The target is phosphoglycolate phosphatase from Lachnospiraceae.

Target sequence: MRYTHMFFDLDGTLTQSEFGIIKAASYALSKFGIEEPDRAKLLRFIGPPLYYSFDKYYGVPQARLDEAVDYFREKYDNEGYKDAPVFDGMMQVLADLKKAGADLTIVTSKPEYMADKVVKHSGLDEHFMRIVGPDMEMTSPDKADLIRRAILVTGADPVQAVMVGDRHYDIDGAVRAGVDSIGVLYGYGTEDELRKAGATYLAETVHDIYRIVTEA

Starting binder: MRRRYDFGSEANSLFELALRRAENGRASAEDVEEYFERLYERAGDDDEEKEIIEWMAKQALDRLERR

Predicted starting complex, target first:
Amino acid sequence: MRYTHMFFDLDGTLTQSEFGIIKAASYALSKFGIEEPDRAKLLRFIGPPLYYSFDKYYGVPQARLDEAVDYFREKYDNEGYKDAPVFDGMMQVLADLKKAGADLTIVTSKPEYMADKVVKHSGLDEHFMRIVGPDMEMTSPDKADLIRRAILVTGADPVQAVMVGDRHYDIDGAVRAGVDSIGVLYGYGTEDELRKAGATYLAETVHDIYRIVTEA
Amino acid sequence: MRRRYDFGSEANSLFELALRRAENGRASAEDVEEYFERLYERAGDDDEEKEIIEWMAKQALDRLERR
Repeated sequence: MRYTHMFFDLDGTLTQSEFGIIKAASYALSKFGIEEPDRAKLLRFIGPPLYYSFDKYYGVPQARLDEAVDYFREKYDNEGYKDAPVFDGMMQVLADLKKAGADLTIVTSKPEYMADKVVKHSGLDEHFMRIVGPDMEMTSPDKADLIRRAILVTGADPVQAVMVGDRHYDIDGAVRAGVDSIGVLYGYGTEDELRKAGATYLAETVHDIYRIVTEA
Repeated sequence: MRRRYDFGSEANSLFELALRRAENGRASAEDVEEYFERLYERAGDDDEEKEIIEWMAKQALDRLERR
């Protein structure tokens, strides 16, 4: 094993979170009398803040943006979070990494309480020892700060830790925290953004994560 | 290809946390400006990300003023 400790992002790395997100977005829009049948347009909710998407893409009045986000959260927190299937082959890769001796931690910018619900619903809690994510007491949910916290709570040597993620935030956070990174290409980010951020490795498939850390 | 997505969920979490702190009186206008300025600098040459960050900063500051 190249690394003793592996830190994984959740959305877009372990789970296909777009299904629950677009379901919640569609629900919220319907409360404003907006029916959006075009899935591609709903997918624009993935990435930017919910407030931005309701304002920019659908023209929800400034005074009603809190209401739109509250409808989104109503649907997402009660139902949508469940609609986030684990990527095909990932559970086996996690089992194999654990068998090979890796300590596995989820490091996510998703609020920790919601990440816990997703992880328990999906069965990911079978493989991951802990979740590190933002709460109301954090001064910054910056990915480098979350990675540093994961290093602290696990006792990992940073040179023997690796951050696995699908967006430039994951890679940039790893660089600033002094750990190697694996940028996954099957998630929501582009190869160009991951390379520009300085990814140590790129994984085209879920299996490539295992290959990268176990092969010479 | 699952292209056409903006940057990930981190932006949403960063914005919502900043709003909560502003609304709870745990951040000054200077704190809010400094926070988003650092994000802006880290966005580099990504003009779309910079537009979103500028939008977020305006929202947080407007909320702080209405408090």

All structures here are computed, and every effect on binding is a prediction that no experiment has tested.

## Mutant 1

The starting binder has no reliable placement on the target, so its D6, F7 and N12 have no known partners. Does D6S+F7E+N12D damage the modelled interface?

Prediction: No, it likely benefits binding, and this mutant becomes the running best. Binder E7 lies against target I21, F72 and Y76 and makes a backbone hydrogen bond to K110. Binder D12 meets target P49 and L50, hydrogen-bonding to the L50 backbone, while binder S6 finds no steady partner. No single swap can be credited.

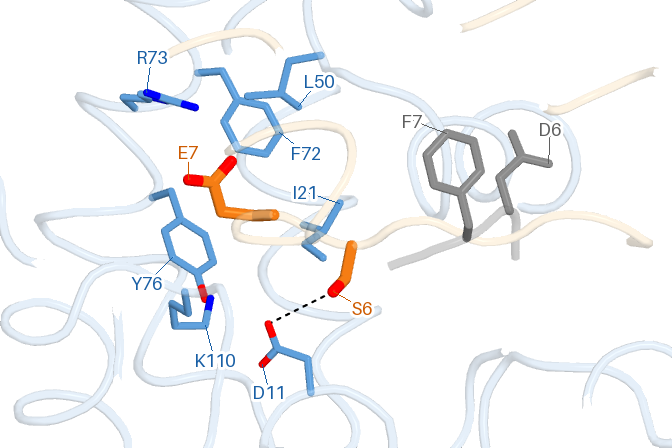
F7E and D6S near target I21, F72, Y76 and K110, with the old binder overlaid on the new pose; old side chains are gray, new ones orange and target residues blue. The close-ups each come from a single predicted structure, whose polar contacts are dashed; the text goes by what most predictions agree on, which may be fewer bonds.

## Mutant 2

Binder Q59, in helix 3, hydrogen-bonds to target Q62. Does Q59Y favour binding or disfavour it, relative to the running best?

Prediction: Favours it, and the swap stays. The tyrosine rests on target Y51, Q62 and L65, and binder W55 also reaches L65. A ring probably covers this largely nonpolar patch better than an amide does.

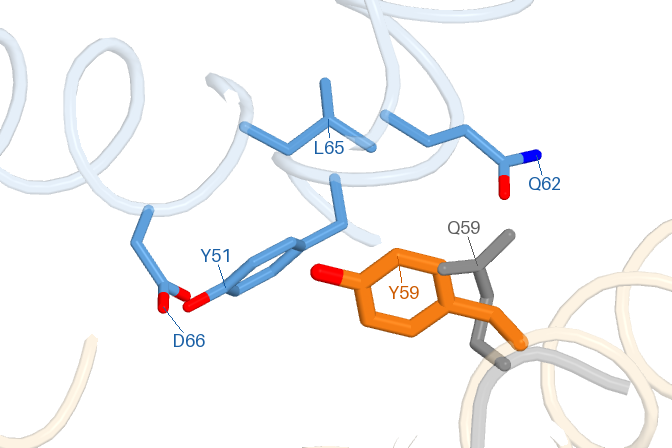
Q59Y with target Y51, Q62, L65 and D66.

## Mutant 3

Binder R2, in the opening loop, has no steady partner. In helix 1, D12 holds target P49 and L50, and S13 touches target P141 and hydrogen-bonds to the S109 backbone. Is binding lower or higher after R2H+D12S+S13A?

Prediction: Neither; essentially the same, so the running best stands. Binder H2 stays free, S12 only grazes target G47 to L50, and A13 keeps target P141. Neither lost hydrogen bond seems essential here.

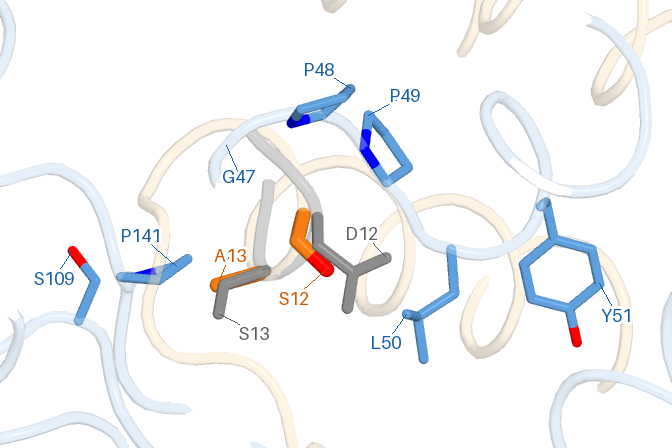
D12S and S13A with target G47 to Y51, S109 and P141.

## Mutant 4

Binder E10 forms a salt bridge with target K143 and touches S109 and Y169, though it lies near the acidic D142 and D170. Binder F15 covers target P49 and Y51, and binder E49, in helix 3, meets target H168 and Y169. Does E10I+F15G+E49L harm the interface?

Prediction: Yes, binding likely suffers greatly, and the mutant is dropped. The binder no longer docks convincingly. Losing polar bonds, removing a ring and putting flexible glycine in a helix could each contribute.

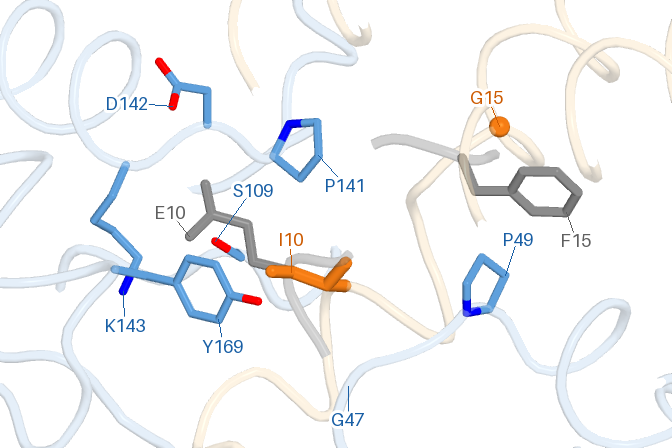
E10I and F15G with target P49, S109, K143 and Y169.

## Mutant 5

Binder D12 sits on target P49 and L50, binder E51 bonds to target Y52 and K56, and binder Y59 covers target Y51, Q62 and L65. Does D12E+E51Q+Y59K favour binding or disfavour it?

Prediction: Disfavours it strongly, and the running best stands. No dependable pose remains. The longer acid may fit poorly, glutamine cannot form a salt bridge, and lysine brings charge to a nonpolar patch, but these effects cannot be separated.

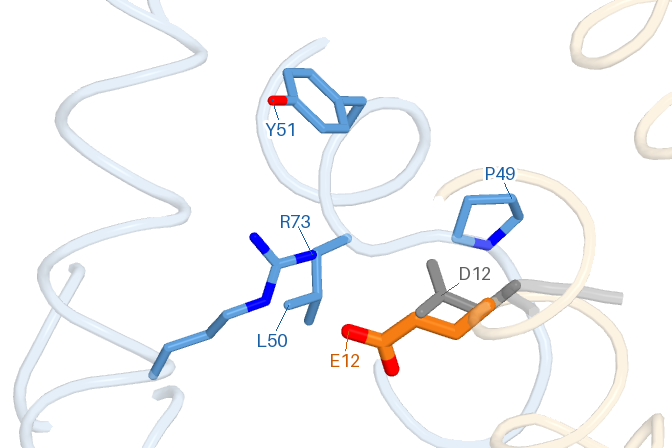
D12E with target P49, L50, Y51 and R73.

## Mutant 6

Binder R2 is free of the target, while D12 lies against target P49 and L50. Is binding lower or higher after R2S+D12W?

Prediction: Much lower, with no reliable placement, so the mutant is discarded. Neither swap is isolated, but tryptophan may be too bulky for a spot that accommodates aspartate or serine.

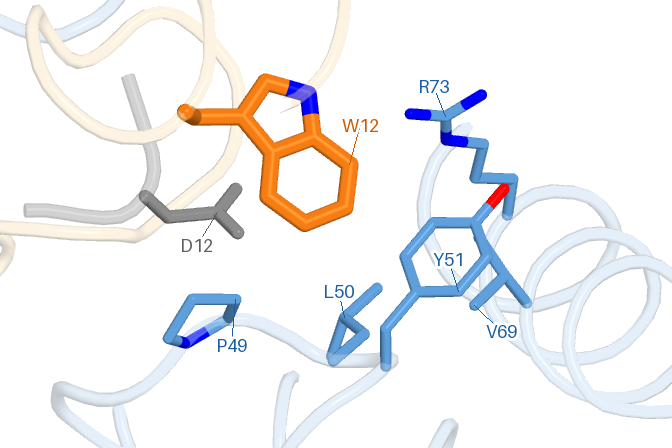
D12W with target P49, L50, Y51 and R73.

## Mutant 7

Binder S13 contacts target P141 and the S109 backbone, and binder F15 rests on target P49 and Y51. Does S13A+F15L weaken the interface?

Prediction: No, it likely benefits binding, and both swaps carry forward. Binder A13 keeps target P141, while binder L15 and now L19 lie against target Y51. The smaller leucine may let helix 1 settle more closely, although the swaps are tested together.

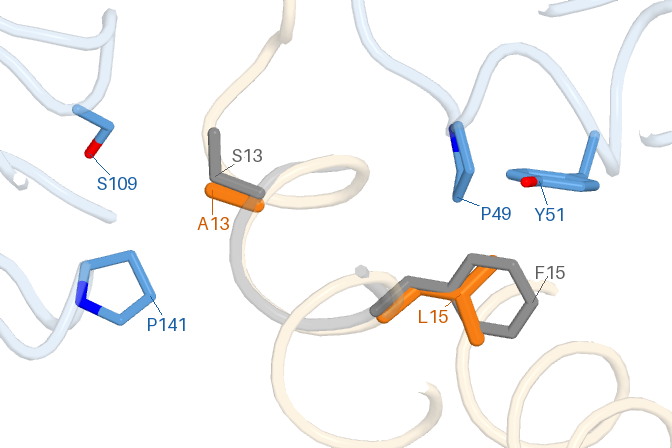
S13A and F15L with target P49, Y51, S109 and P141.

## Mutant 8

Binder E16, in helix 1, forms a salt bridge with target R73. Does E16Q favour binding or disfavour it?

Prediction: Disfavours it, so E16 stays. The glutamine hydrogen-bonds to target Y51 instead, and binder L19 loses that ring. Since the two side chains are similar in size, the missing charge is the likely cause.

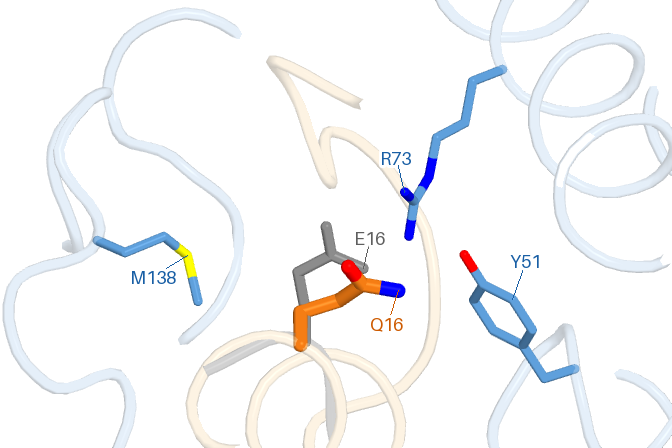
E16Q with target Y51, R73 and M138.

## Mutant 9

Binder L17, also in helix 1, touches target P141. Is binding lower or higher after L17Y?

Prediction: Higher, giving a new running best. The tyrosine spans target S140 and P141, plausibly because a flat ring stacks well on a proline loop. Binder D12 also gains a salt bridge with target R73.

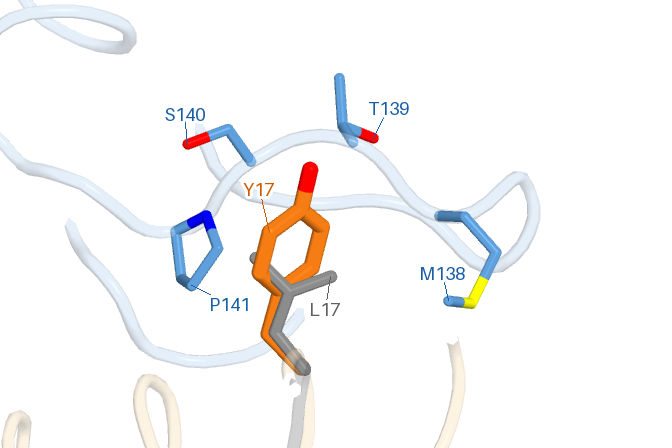
L17Y with target M138, T139, S140 and P141.

## Mutant 10

Binder E7, in the opening loop, now lies near the like-charged target D11, and binder A11, in helix 1, touches target P48 and P49. Does E7Y+A11F damage the interface?

Prediction: No, binding likely holds, but neither swap is kept. Binder Y7 only brushes target D11 and I21. Binder F11 adds target Y169 as binder L14 loses it, perhaps an even trade.

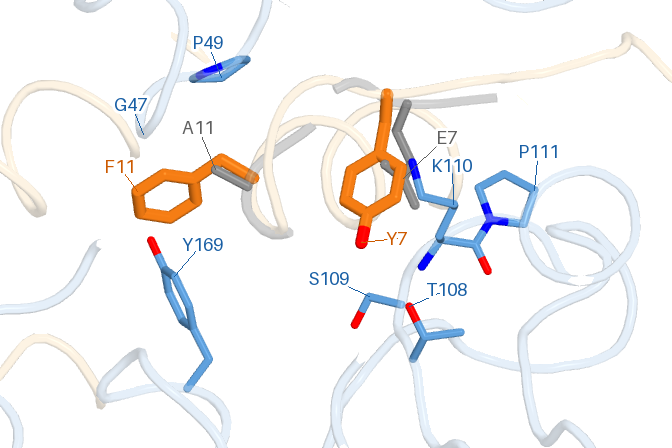
E7Y and A11F with target P49, K110, P111 and Y169.

## Mutant 11

Binder E10 pairs with target K143 and touches S109 and Y169, near the acidic D9 and D170. Binder L15 meets target P49 and Y51. Does E10A+L15Y favour binding or disfavour it?

Prediction: Disfavours it, and the running best stands. The pose shifts, leaving binder A10 with only target Y169 and binder Y15 with only target Y51. The salt bridges to target K143 and from binder D12 to target R73 disappear. Lost charge, added bulk or both may be responsible.

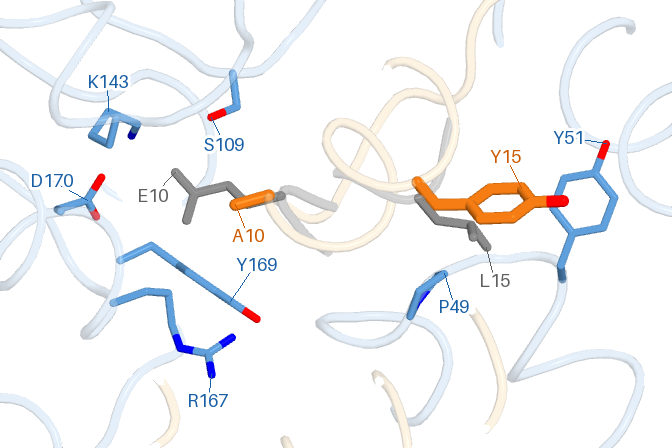
E10A and L15Y with target P49, Y51, K143 and Y169.

## Mutant 12

Binder A13 sits against target S109 and P141. Is binding lower or higher after A13S?

Prediction: Neither; essentially the same, and alanine stays. Serine restores the hydrogen bond to the target S109 backbone, which may merely repay the cost of removing water from its hydroxyl. This hints that F15L mattered more in mutant 7.

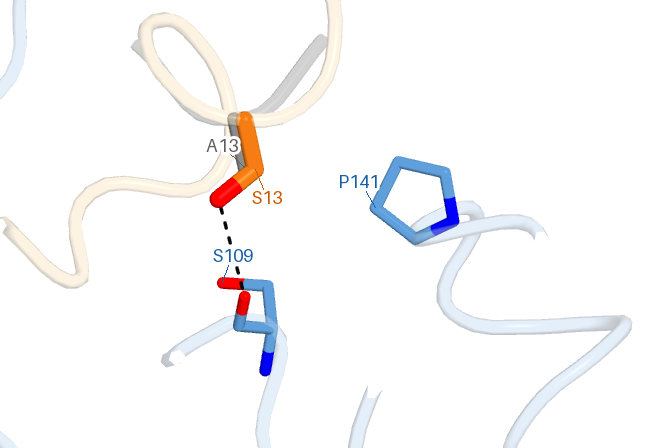
A13S with target S109 and P141.

## Mutant 13

Binder W55, in helix 3, lies across target Y51, Y52, D55 and L65 and hydrogen-bonds to D55. Does W55V hurt the interface?

Prediction: Yes, binding likely suffers greatly, so tryptophan stays. Valine reaches only target Y52, the pose shifts, and binder D12 loses target R73. The broad indole probably anchors helix 3 in a way that a short side chain cannot.

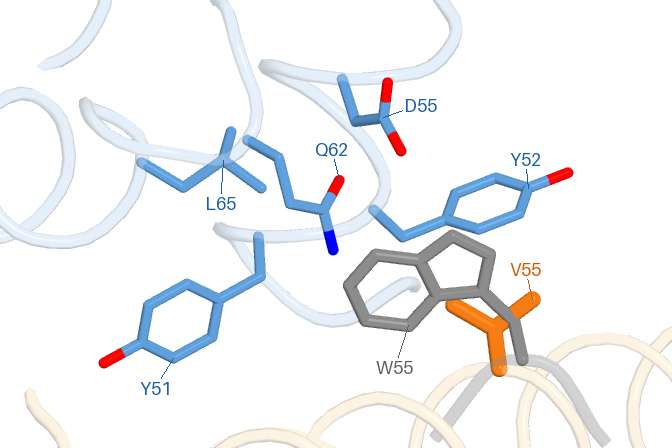
W55V with target Y51, Y52, D55 and L65.

## Mutant 14

Binder G8, in the opening loop, has no steady partner, and A11 touches target P48 and P49. Does G8V+A11L favour binding or disfavour it?

Prediction: Favours it, and this becomes the running best. In a shifted pose, binder V8 nestles among target I21, L50, F72 and Y76, while binder L11 bridges target P49 and Y169. Binder E49 gains a hydrogen bond to target H168. Filling a hydrophobic pocket is an appealing explanation, though neither swap is tried alone.

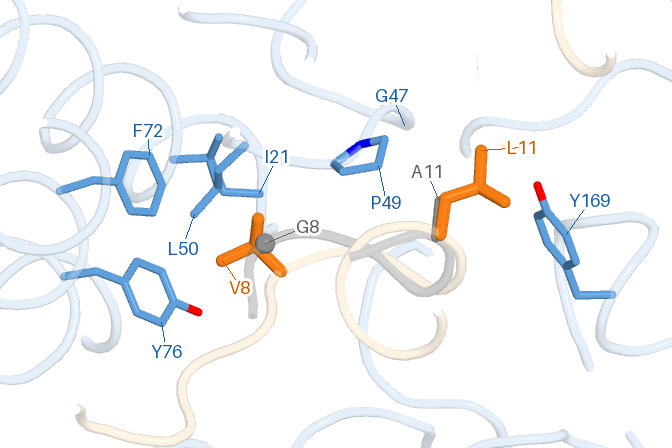
G8V and A11L with target I21, P49, L50, F72, Y76 and Y169.

## Mutant 15

Neither binder R2 nor A57, in helix 3, has a steady partner on the target. Is binding lower or higher after R2Y+A57L?

Prediction: Neither; essentially the same, so the running best stands. Both new side chains also stay clear of the target, which probably explains the indifference.

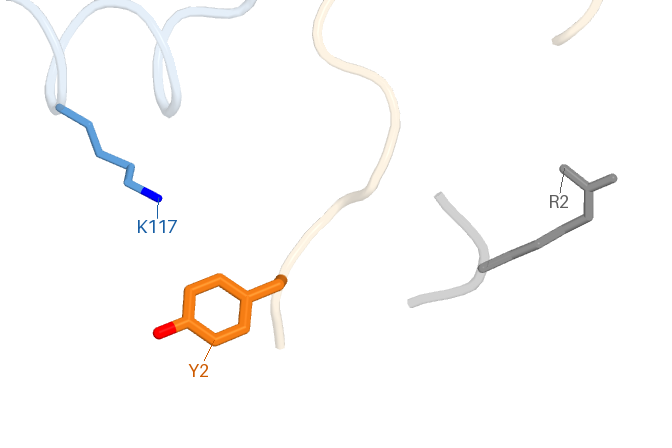
R2Y near target K117, with the old binder overlaid on the new pose.

## Mutant 16

Binder R2 still makes no lasting target contact. Does R2Y alone damage the interface?

Prediction: No, binding likely holds, and the swap is set aside. This time the tyrosine touches target M136, while binder E51 loses its salt bridge with target K56. The M136 contact is absent in mutant 15, so it may be fleeting.

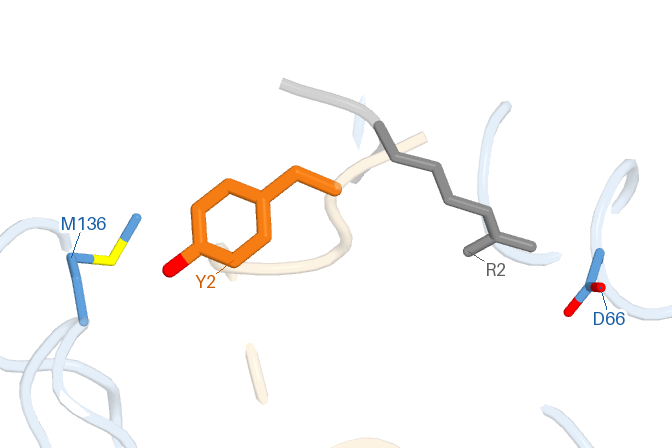
R2Y with target D66 and M136.

## Mutant 17

Binder E7 now touches target P111, binder E49 hydrogen-bonds to target H168 and Y169, and binder Y59 covers target Y51 and L65. Does E7W+E49V+Y59D favour binding or disfavour it?

Prediction: Disfavours it, and the mutant is dropped. Binder W7 adds target P134, but V49 scarcely reaches target Y169, and D59 trades its packing for a hydrogen bond to target Q62. The losses in helix 3 probably outweigh any gain in the loop.

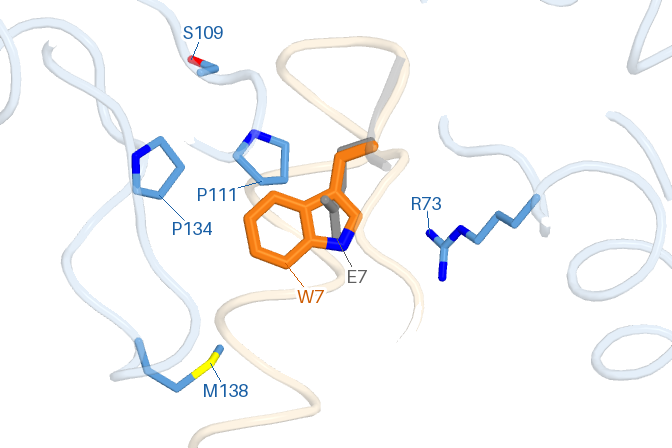
E7W with target R73, S109, P111 and P134.

## What the target wants

The overall best is mutant 14, which docks confidently and is predicted to bind far better than the start. It carries D6S+F7E+G8V+A11L+N12D+S13A+F15L+L17Y+Q59Y.

Final binder: MRRRYSEVSELDALLEYALRRAENGRASAEDVEEYFERLYERAGDDDEEKEIIEWMAKYALDRLERR

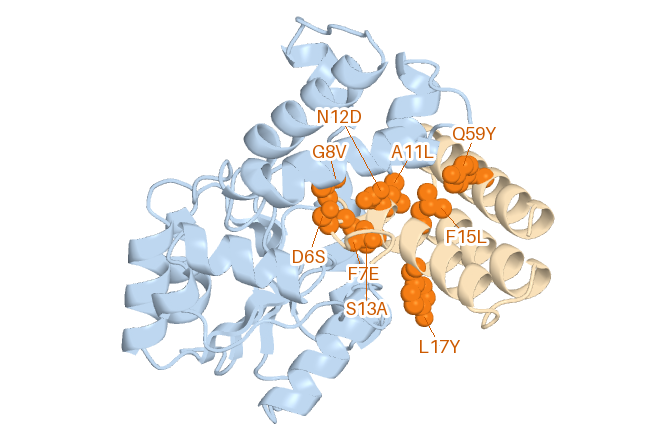
The final complex, with the target pale blue, the binder pale orange and side chains that differ from the start as orange spheres.

The predictions favour aromatic side chains at three binder positions, each supported by a single swap: W55 over target Y51, Y52, D55 and L65, Y59 on target Y51 and L65, and Y17 along the target's P141 loop. They also favour an acid at binder 16, facing target R73.

Evidence from combined swaps points to aliphatic residues between these anchors: binder V8 in the target's I21, L50, F72 and Y76 pocket, with binder L11 and L15 on target P49. It also supports keeping binder E10 beside target K143, and binder E49 beside target H168 and Y169.

Compact residues appear to suit binder 12 (aspartate or serine) and 13 (alanine or serine), while binder 2 and 57 seem tolerant. The predictions argue against shrinking W55 or neutralizing E16 and, less certainly, against bulk at 12, glycine or tyrosine at 15, nonpolar residues at 10 or 49, and charge at 59.